# Shaping a nanobody against a bacterial DUF1330 protein

An arginine stood out on a strand of the target, a bacterial DUF1330 domain-containing protein. Beside it ran a stretch of nonpolar residues, and nearby lay a helix.

Target sequence: MTVYALNLFDIASRDEYRAYSKRSPQEVAKHGGRVVALGRFRESVTGDVEPRTVLILVEWDSKEAFDSYCNDPELADLHAHRENGASSYIWHLFDRLDDLRPLLKLE

Starting nanobody: QVQLVESGGALVQPGGSLRLSCAASGFTSGILNMRWYRQAPGKEREWVAGMDILIRTISYEDSVKGRFTISRDDARNTVYLQMNSLKPEDTAVYYCNVYSGGSYWGQGTQVTVSS

Backbone model:
């Protein structure tokens, strides 16, 4: 089942995040993921949660595909670059929906 | 109507070359990436090469690096896979995949590398 991975974070080290970003697109694609949105913080409209500067939304073929990327021992150095290069990291998974009916119990 | 049409698959001897084409039409949203996948008999479909337009990256699966080249003709909305130094293990059905507001697949083209 297709999932979205929401990534919201700040850049803590440009060099470390650059090291991550050089290799991660290949590994993401190999493990069944793709980046579907990329954003830079503009402004807060509402809410009381401190905003992050970077938005990356990744679509994964399944939860298992996401787990294979996160848990691959050959990628431990790659994930270390992400962890060192980014801070205030929010990483959430969402099931892809075709519409809101399952959440609103509409017919 | 969105359409992806692959062509160029053939029977070829080891060491030979082929150029696969994928003509994309009917897309109204921006294309975010274009990829080639392959599926050998009895195996799972695997990613081969990708052109990620959003993040400006071209990447290849390790076993095809240096032999395969992905490219794009923007004027014709066509993506290519140039395959050189073909090996029997490259035998598979090759699929084009395009992401544009969703994922779209072609029907595949058969590549057979055999004496």
């Amino acid at each position: 089942m297709t999932v979205y991975a929401l990534n919201l974070f700040d850049i803590a080290s440009r060099d470390e995040y650059r090291a991550y970003s050089k290799r991660s697109p290949q590994e993401v694609a190999k493990h069944g993921g793709r980046v579907v949105a990329l954003g830079r913080f503009r402004e807060s409209v509402t809410g009381d949660v401190e905003p992050r500067t970077v938005l990356i939304l990744v679509e994964w073929d399944s939860k298992e595909a996401f787990d294979s990327y996160c848990n691959d021992p050959e990628l431990a150095d790659l994930h270390a670059h992400r962890e060192n290069g980014a801070s205030s990291y929010i990483w959430h998974l969402f099931d892809r929906l075709d519409d809101l009916r399952p959440l609103l119990k509409l017919e | 109507q969105v359409q992806l049409v692959e062509s160029g698959g053939a029977l070829v001897q080891p060491g030979g070359s082929l150029r696969l084409s994928c003509a994309a039409s009917g897309f109204t949203s921006g294309i975010l990436n274009m990829r080639w996948y392959r599926q050998a008999p009895g195996k799972e479909r695997e990613w081969v090469a990708g052109m990620d337009i959003l993040i400006r990256t071209i990447s290849y699966e390790d076993s095809v690096k240096g032999r395969f080249t992905i490219s794009r003709d923007d004027a014709r909305n066509t993506v290519y896979l140039q395959m050189n130094s073909l090996k029997p293990e490259d035998t598979a059905v090759y699929y084009c995949n395009v992401y544009s507001g969703g994922s779209y697949w072609g029907q595949g083209t058969q590549v057979t590398v055999s004496s």

Every structure and binding verdict here came from computation, not from experiment. Residues are numbered sequentially along each chain, without an antibody numbering scheme.

The arginine, target R34, met the nanobody's CDR1 and CDR3 loops. CDR2 covered target V35 through L38 and reached the helix at P25 and Q26, while framework residues met target Q26, A29 and K30. Each round made one or more replacements in the incumbent, the best binder design so far.

## Round 1: L32->S

When L32->S was introduced, predicted binding became far looser. In CDR1, the leucine had rested against target V36; with serine, the binder could not be placed reliably. A small polar side chain may have served this nonpolar spot, or the loop itself, less well.

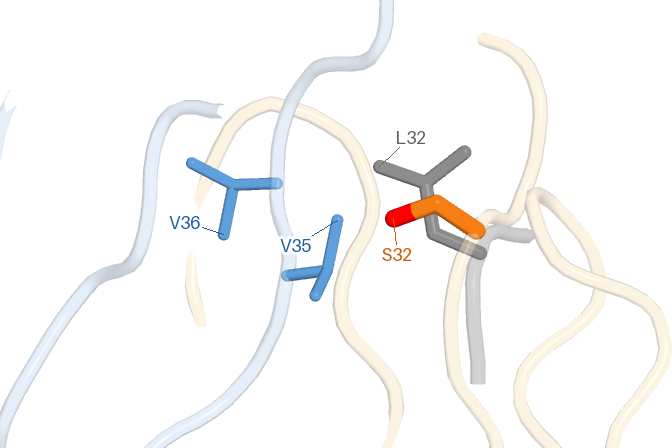
L32->S is shown with the old side chain in gray, the new one in orange, and target V35 and V36 in blue. Throughout, dashed lines are the polar contacts of just the one model drawn; only those that persist from model to model count as bonds in the text.

## Round 2: Y99->W

With Y99->W, modelled binding deteriorated sharply relative to the incumbent. The CDR3 tyrosine had lain against target R34, V36 and E59, hydrogen bonding to E59. Tryptophan gave no dependable complex, perhaps because it is bulkier and lacks the hydroxyl.

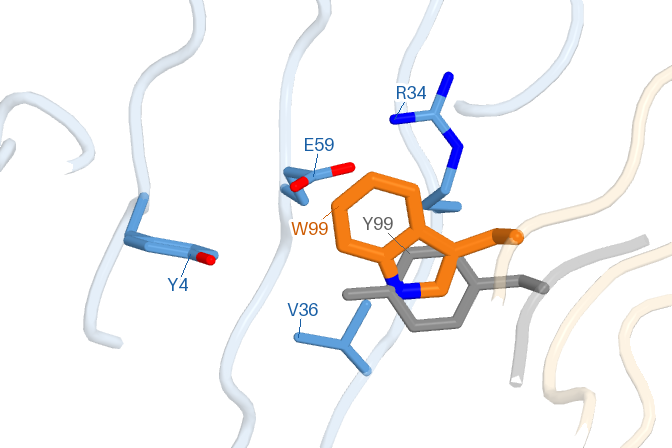
Y99->W is shown beside target Y4, R34, V36 and E59.

## Round 3: R35->S, S59->A and Y99->G

The variant carrying R35->S, S59->A and Y99->G was predicted to be a far weaker binder. In CDR1, R35 had touched target A29 and R34 and hydrogen bonded to the G33 backbone; in CDR2, S59 had touched target Q26. Shrinking both while removing the tyrosine ring left no trustworthy arrangement, and the blame could not be divided.

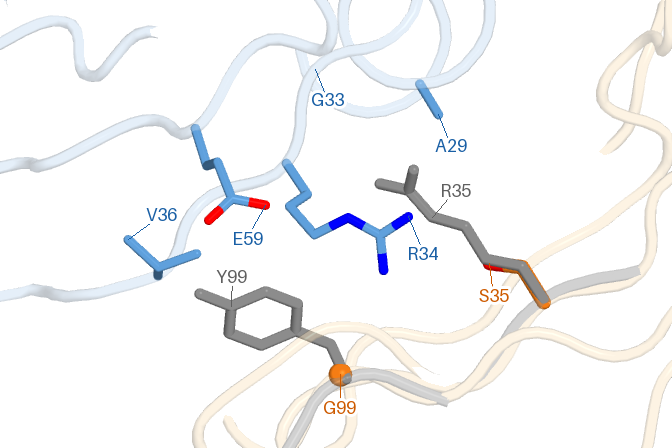
Y99->G and R35->S are overlaid on the incumbent's pose near target A29, G33, R34, V36 and E59.

## Round 4: Y99->M

Introducing Y99->M gave much looser computed binding, and the binder's position became uncertain. Methionine is nonpolar and flexible, so it probably replaced neither the flat ring against target R34 nor the hydrogen bond to target E59.

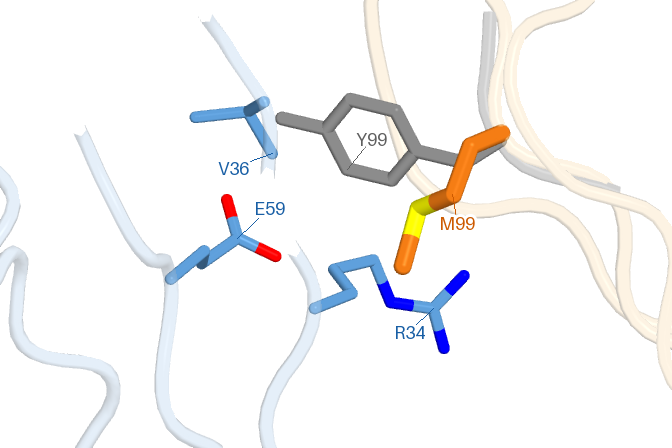
Y99->M is overlaid on the incumbent's pose near target R34, V36 and E59.

## Round 5: L32->N

With L32->N, predicted binding fell far below the incumbent's. No credible complex showed what became of the contact with target V36. Asparagine is close to leucine in size, which suggested that polarity or shape mattered here as well as bulk.

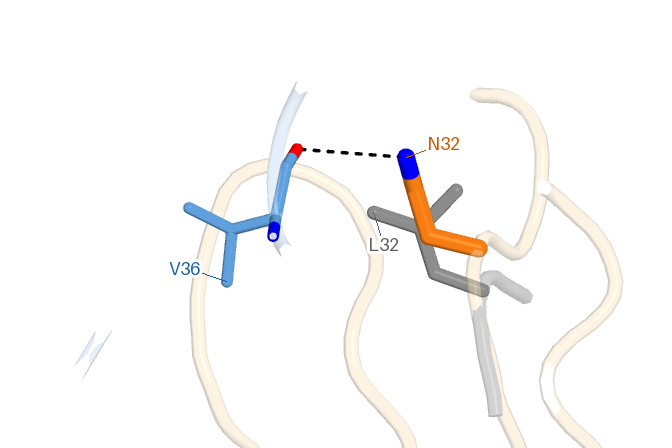
L32->N is shown beside target V36.

## Round 6: Y99->T

As a variant of the incumbent, Y99->T was a much weaker binder in the prediction, with no well-defined placement. Threonine kept a hydroxyl, but presumably held it too near the backbone to reach target E59 and left target R34 and V36 less covered.

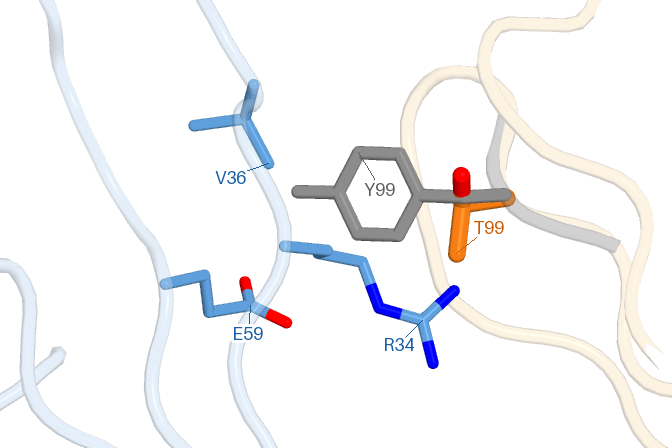
Y99->T is overlaid on the incumbent's pose near target R34, V36 and E59.

## Round 7: N33->Y

When N33->Y was introduced, modelled binding loosened greatly. The CDR1 asparagine had nestled against target R34 and hydrogen bonded to it. The variant's geometry was unresolved, but a large ring may have crowded the arginine.

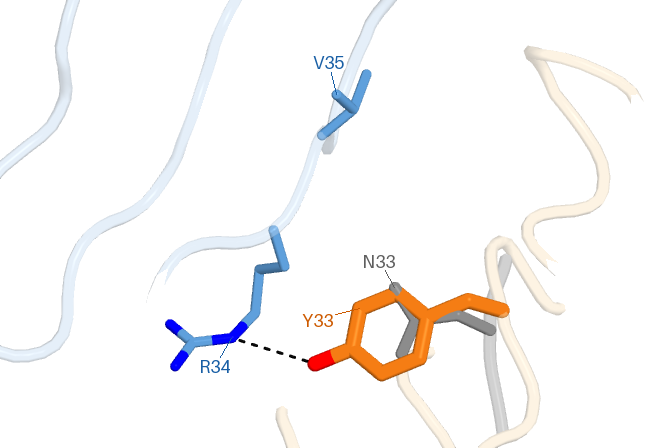
N33->Y is shown beside target R34 and V35.

## Round 8: N33->R, L54->F and S59->R

With N33->R, L54->F and S59->R, computed binding deteriorated severely, and no reliable complex emerged. In CDR2, L54 had lain along target V35 through L38. Phenylalanine might have fitted there poorly, binder R33 might have repelled target R34, or binder R59 might have crowded target Q26; the round could not distinguish these possibilities.

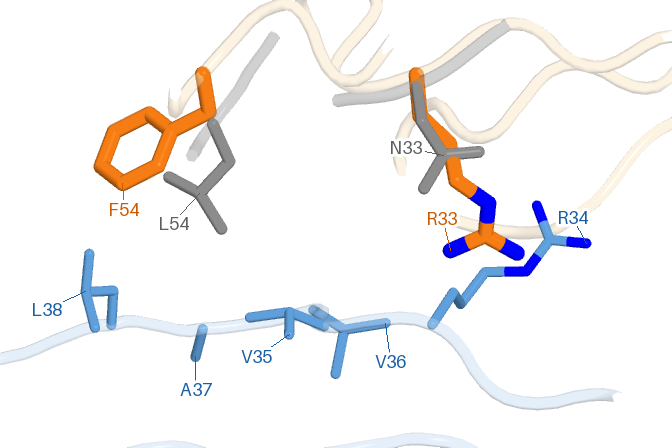
L54->F and N33->R are overlaid on the incumbent's pose near target R34 through L38.

## Round 9: L54->V, T57->V and Y99->H

The variant with L54->V, T57->V and Y99->H was expected to bind far more weakly, and its placement was doubtful. Valine shortened the side chain facing the nonpolar strand, CDR2 position 57 lost its hydroxyl beside target P25, and histidine offered less reach toward target E59. Their separate effects remained unknown.

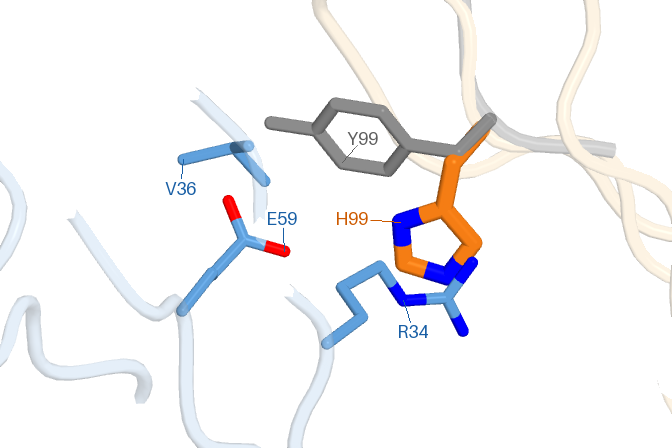
Y99->H is overlaid on the incumbent's pose near target R34, V36 and E59.

## Round 10: R35->L

Introducing R35->L made predicted binding far looser, with no convincing fit. The replacement removed a positive charge near target R34, but leucine's side chain cannot hydrogen bond to the target's G33 backbone. That bond and the arginine's long reach apparently outweighed any repulsion.

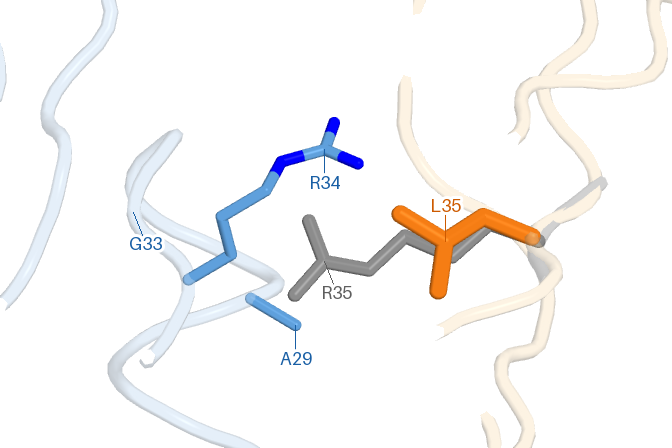
R35->L is overlaid on the incumbent's pose near target A29, G33 and R34.

## Round 11: Y99->D

With Y99->D, modelled binding dropped steeply, and the complex was poorly defined. Aspartate might in principle attract target R34, but here it gave up the ring and probably brought a negative charge toward target E59.

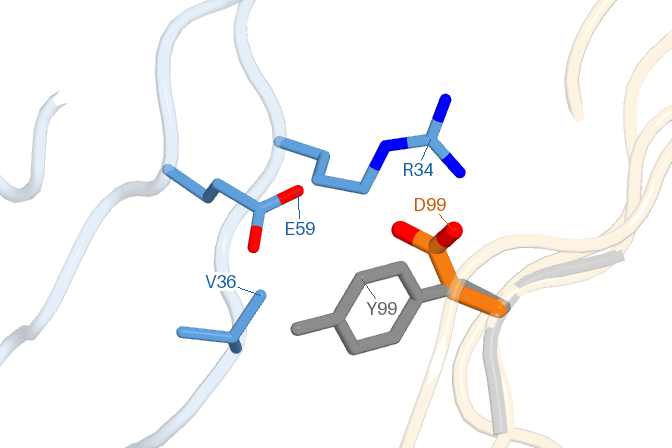
Y99->D is overlaid on the incumbent's pose near target R34, V36 and E59.

## Round 12: L54->Q

The L54->Q variant was computed to be a far weaker binder and could not be positioned with confidence. Glutamine's polar amide was probably a poor substitute for leucine against target V35, V36, A37 and L38, since burying an amide without hydrogen bond partners is costly.

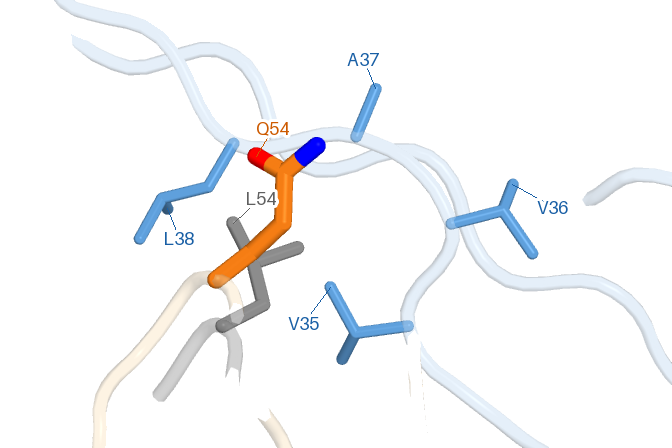
L54->Q is shown beside target V35, V36, A37 and L38.

## Round 13: R35->H

When R35->H was introduced, predicted binding was much looser and the arrangement uncertain. Histidine can donate a hydrogen bond, but was likely too short to reach target G33 as arginine had. The starting design remained the incumbent.

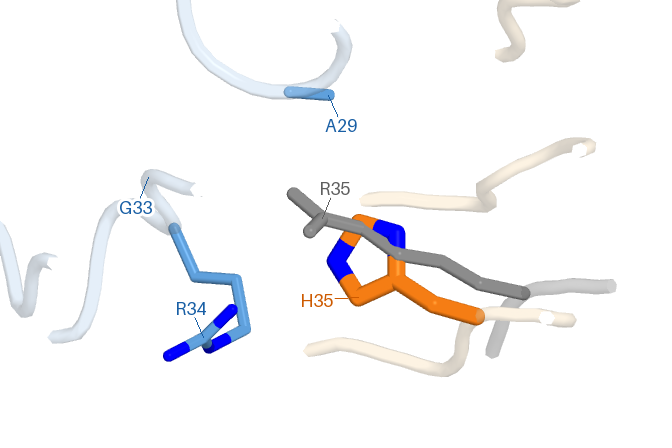
R35->H is shown beside target A29, G33 and R34.

## Round 14: G102->R

With G102->R, computed binding improved relative to the incumbent. Neither glycine nor arginine at this CDR3 position touched the target consistently, so the contacts did not explain the gain. Replacing a glycine can restrict a loop's motion, though that was only a possibility here. The replacement was carried forward.

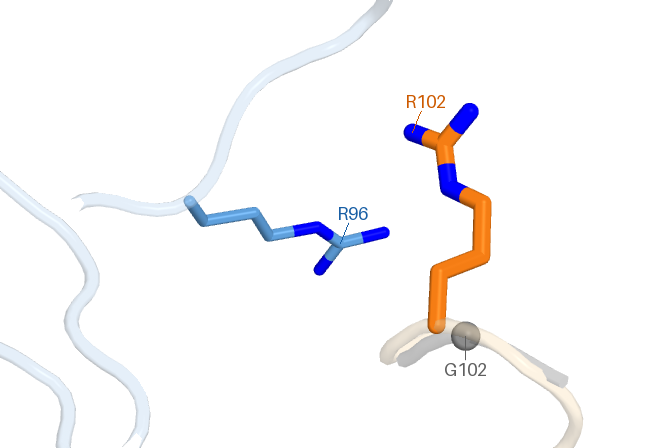
G102->R is shown with target R96.

## Round 15: N33->D, D52->N and L54->I

The variant combining N33->D, D52->N and L54->I was predicted to be a stronger binder. Binder D33 stayed against target R34 and turned a hydrogen bond into a salt bridge, adding a complementary charge without adding bulk. In CDR2, D52 had only grazed target V35, whereas N52, whose amide can act as a donor, hydrogen bonded to its backbone.

Binder I54 preserved the nonpolar cover over target V35 through L38, while binder L32 largely withdrew from target V36. No single replacement could be credited, and all three joined R102 in the new incumbent.

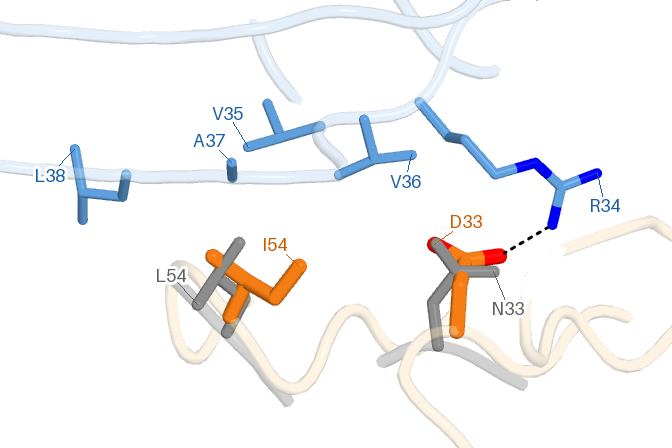
L54->I and N33->D are shown beside target R34 through L38.

## Round 16: D33->Q, S59->Y and G101->R

Introducing D33->Q, S59->Y and G101->R gave far looser modelled binding. Binder Q33 still touched target R34 but lacked the salt bridge. Binder R35 lost its hold on target A29 and G33, and its charge no longer lay near R34.

Elsewhere, contacts grew. Binder Y59 reached target A29 as well as Q26, and binder Y99 gained a hydrogen bond to target R96. In CDR3, R101 kept glycine's backbone hydrogen bond to target R96 and formed a salt bridge with target D98, although it placed a like charge near R96. The losses around target R34 may have outweighed these additions, but no replacement was tested alone.

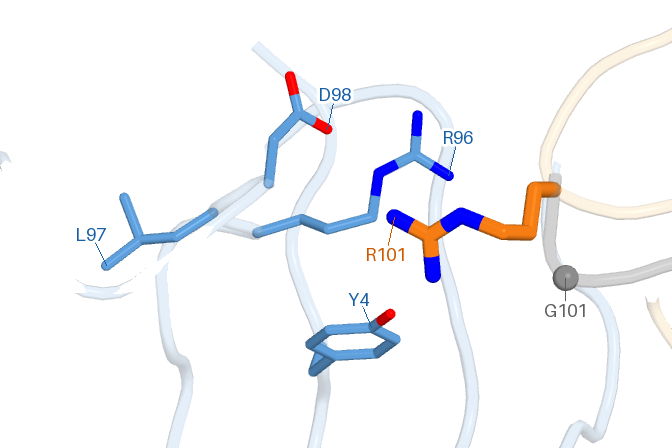
G101->R is shown beside target Y4, R96, L97 and D98.

## Round 17: L32->T, I55->W and S59->T

With L32->T, I55->W and S59->T, predicted binding deteriorated. Binder T32 gave up leucine's faint contact with target V36. In CDR2, W55 kept isoleucine's contacts with target P25 and V35 and added V28, while T59 touched target P25 as well as Q26. The backbone of binder Y60 also gained a hydrogen bond to target Q26. These mostly broader contacts did not explain the decline, and the incumbent stayed.

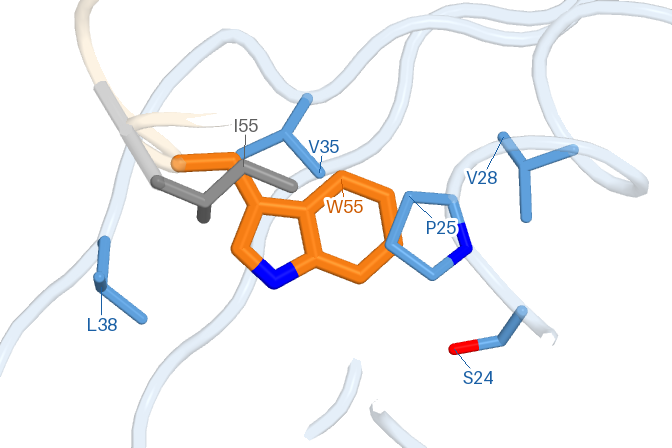
I55->W is shown beside target S24, P25, V28, V35 and L38.

## Round 18: T57->V

As a variant of the incumbent, T57->V was predicted to bind about equally well. Threonine and valine have similar branched shapes, and both leaned on target P25, suggesting that the hydroxyl contributed little. The replacement was not kept.

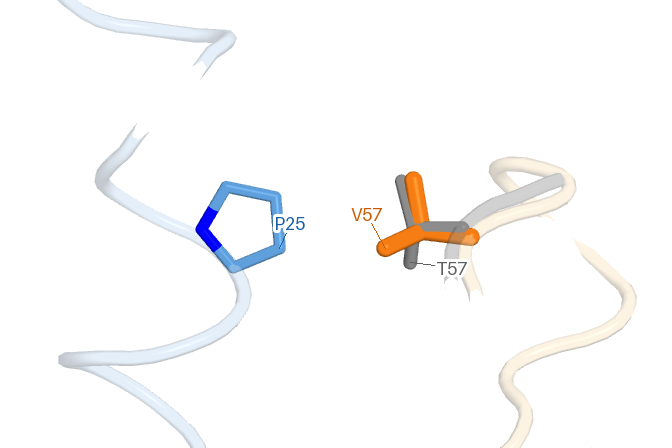
T57->V is shown beside target P25.

## The final design

The best design was the incumbent from round 15, carrying N33->D, D52->N, L54->I and G102->R. Its predicted binding was far better than the starting design's, and its interface was modelled with confidence.

Final sequence: QVQLVESGGALVQPGGSLRLSCAASGFTSGILDMRWYRQAPGKEREWVAGMNIIIRTISYEDSVKGRFTISRDDARNTVYLQMNSLKPEDTAVYYCNVYSGRSYWGQGTQVTVSS

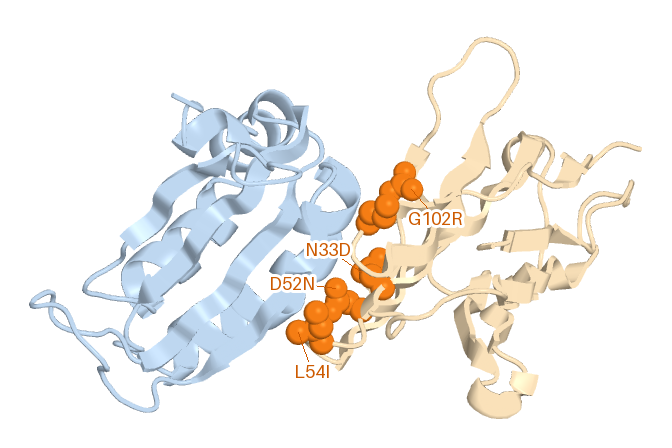
The final complex is shown with the target in pale blue, the binder in pale orange, and side chains that differ from the start as orange spheres.

## What this target wants from a binder

The predictions favored surrounding target R34 with a compact acidic residue at binder position 33, arginine at 35 to reach the target's G33 backbone, and tyrosine at 99 to combine ring packing with a hydrogen bond to target E59. Along the nonpolar strand, they favored leucine or isoleucine at binder position 54 and asparagine at 52, although D33, N52 and I54 were supported only as a set. Position 57 accepted threonine or valine, and arginine at 102 helped without a lasting contact.

Binder W47, D62 and K65 met the target helix, and binder N97 hydrogen bonded to target R34, but none was varied.

The predictions disfavored every tested substitute for binder R35 or Y99, bulk at position 33, a polar side chain at 54, and serine or asparagine at 32. They also cautioned against enlarging side chains merely to touch more of the target, since variants with added contacts could still fare worse.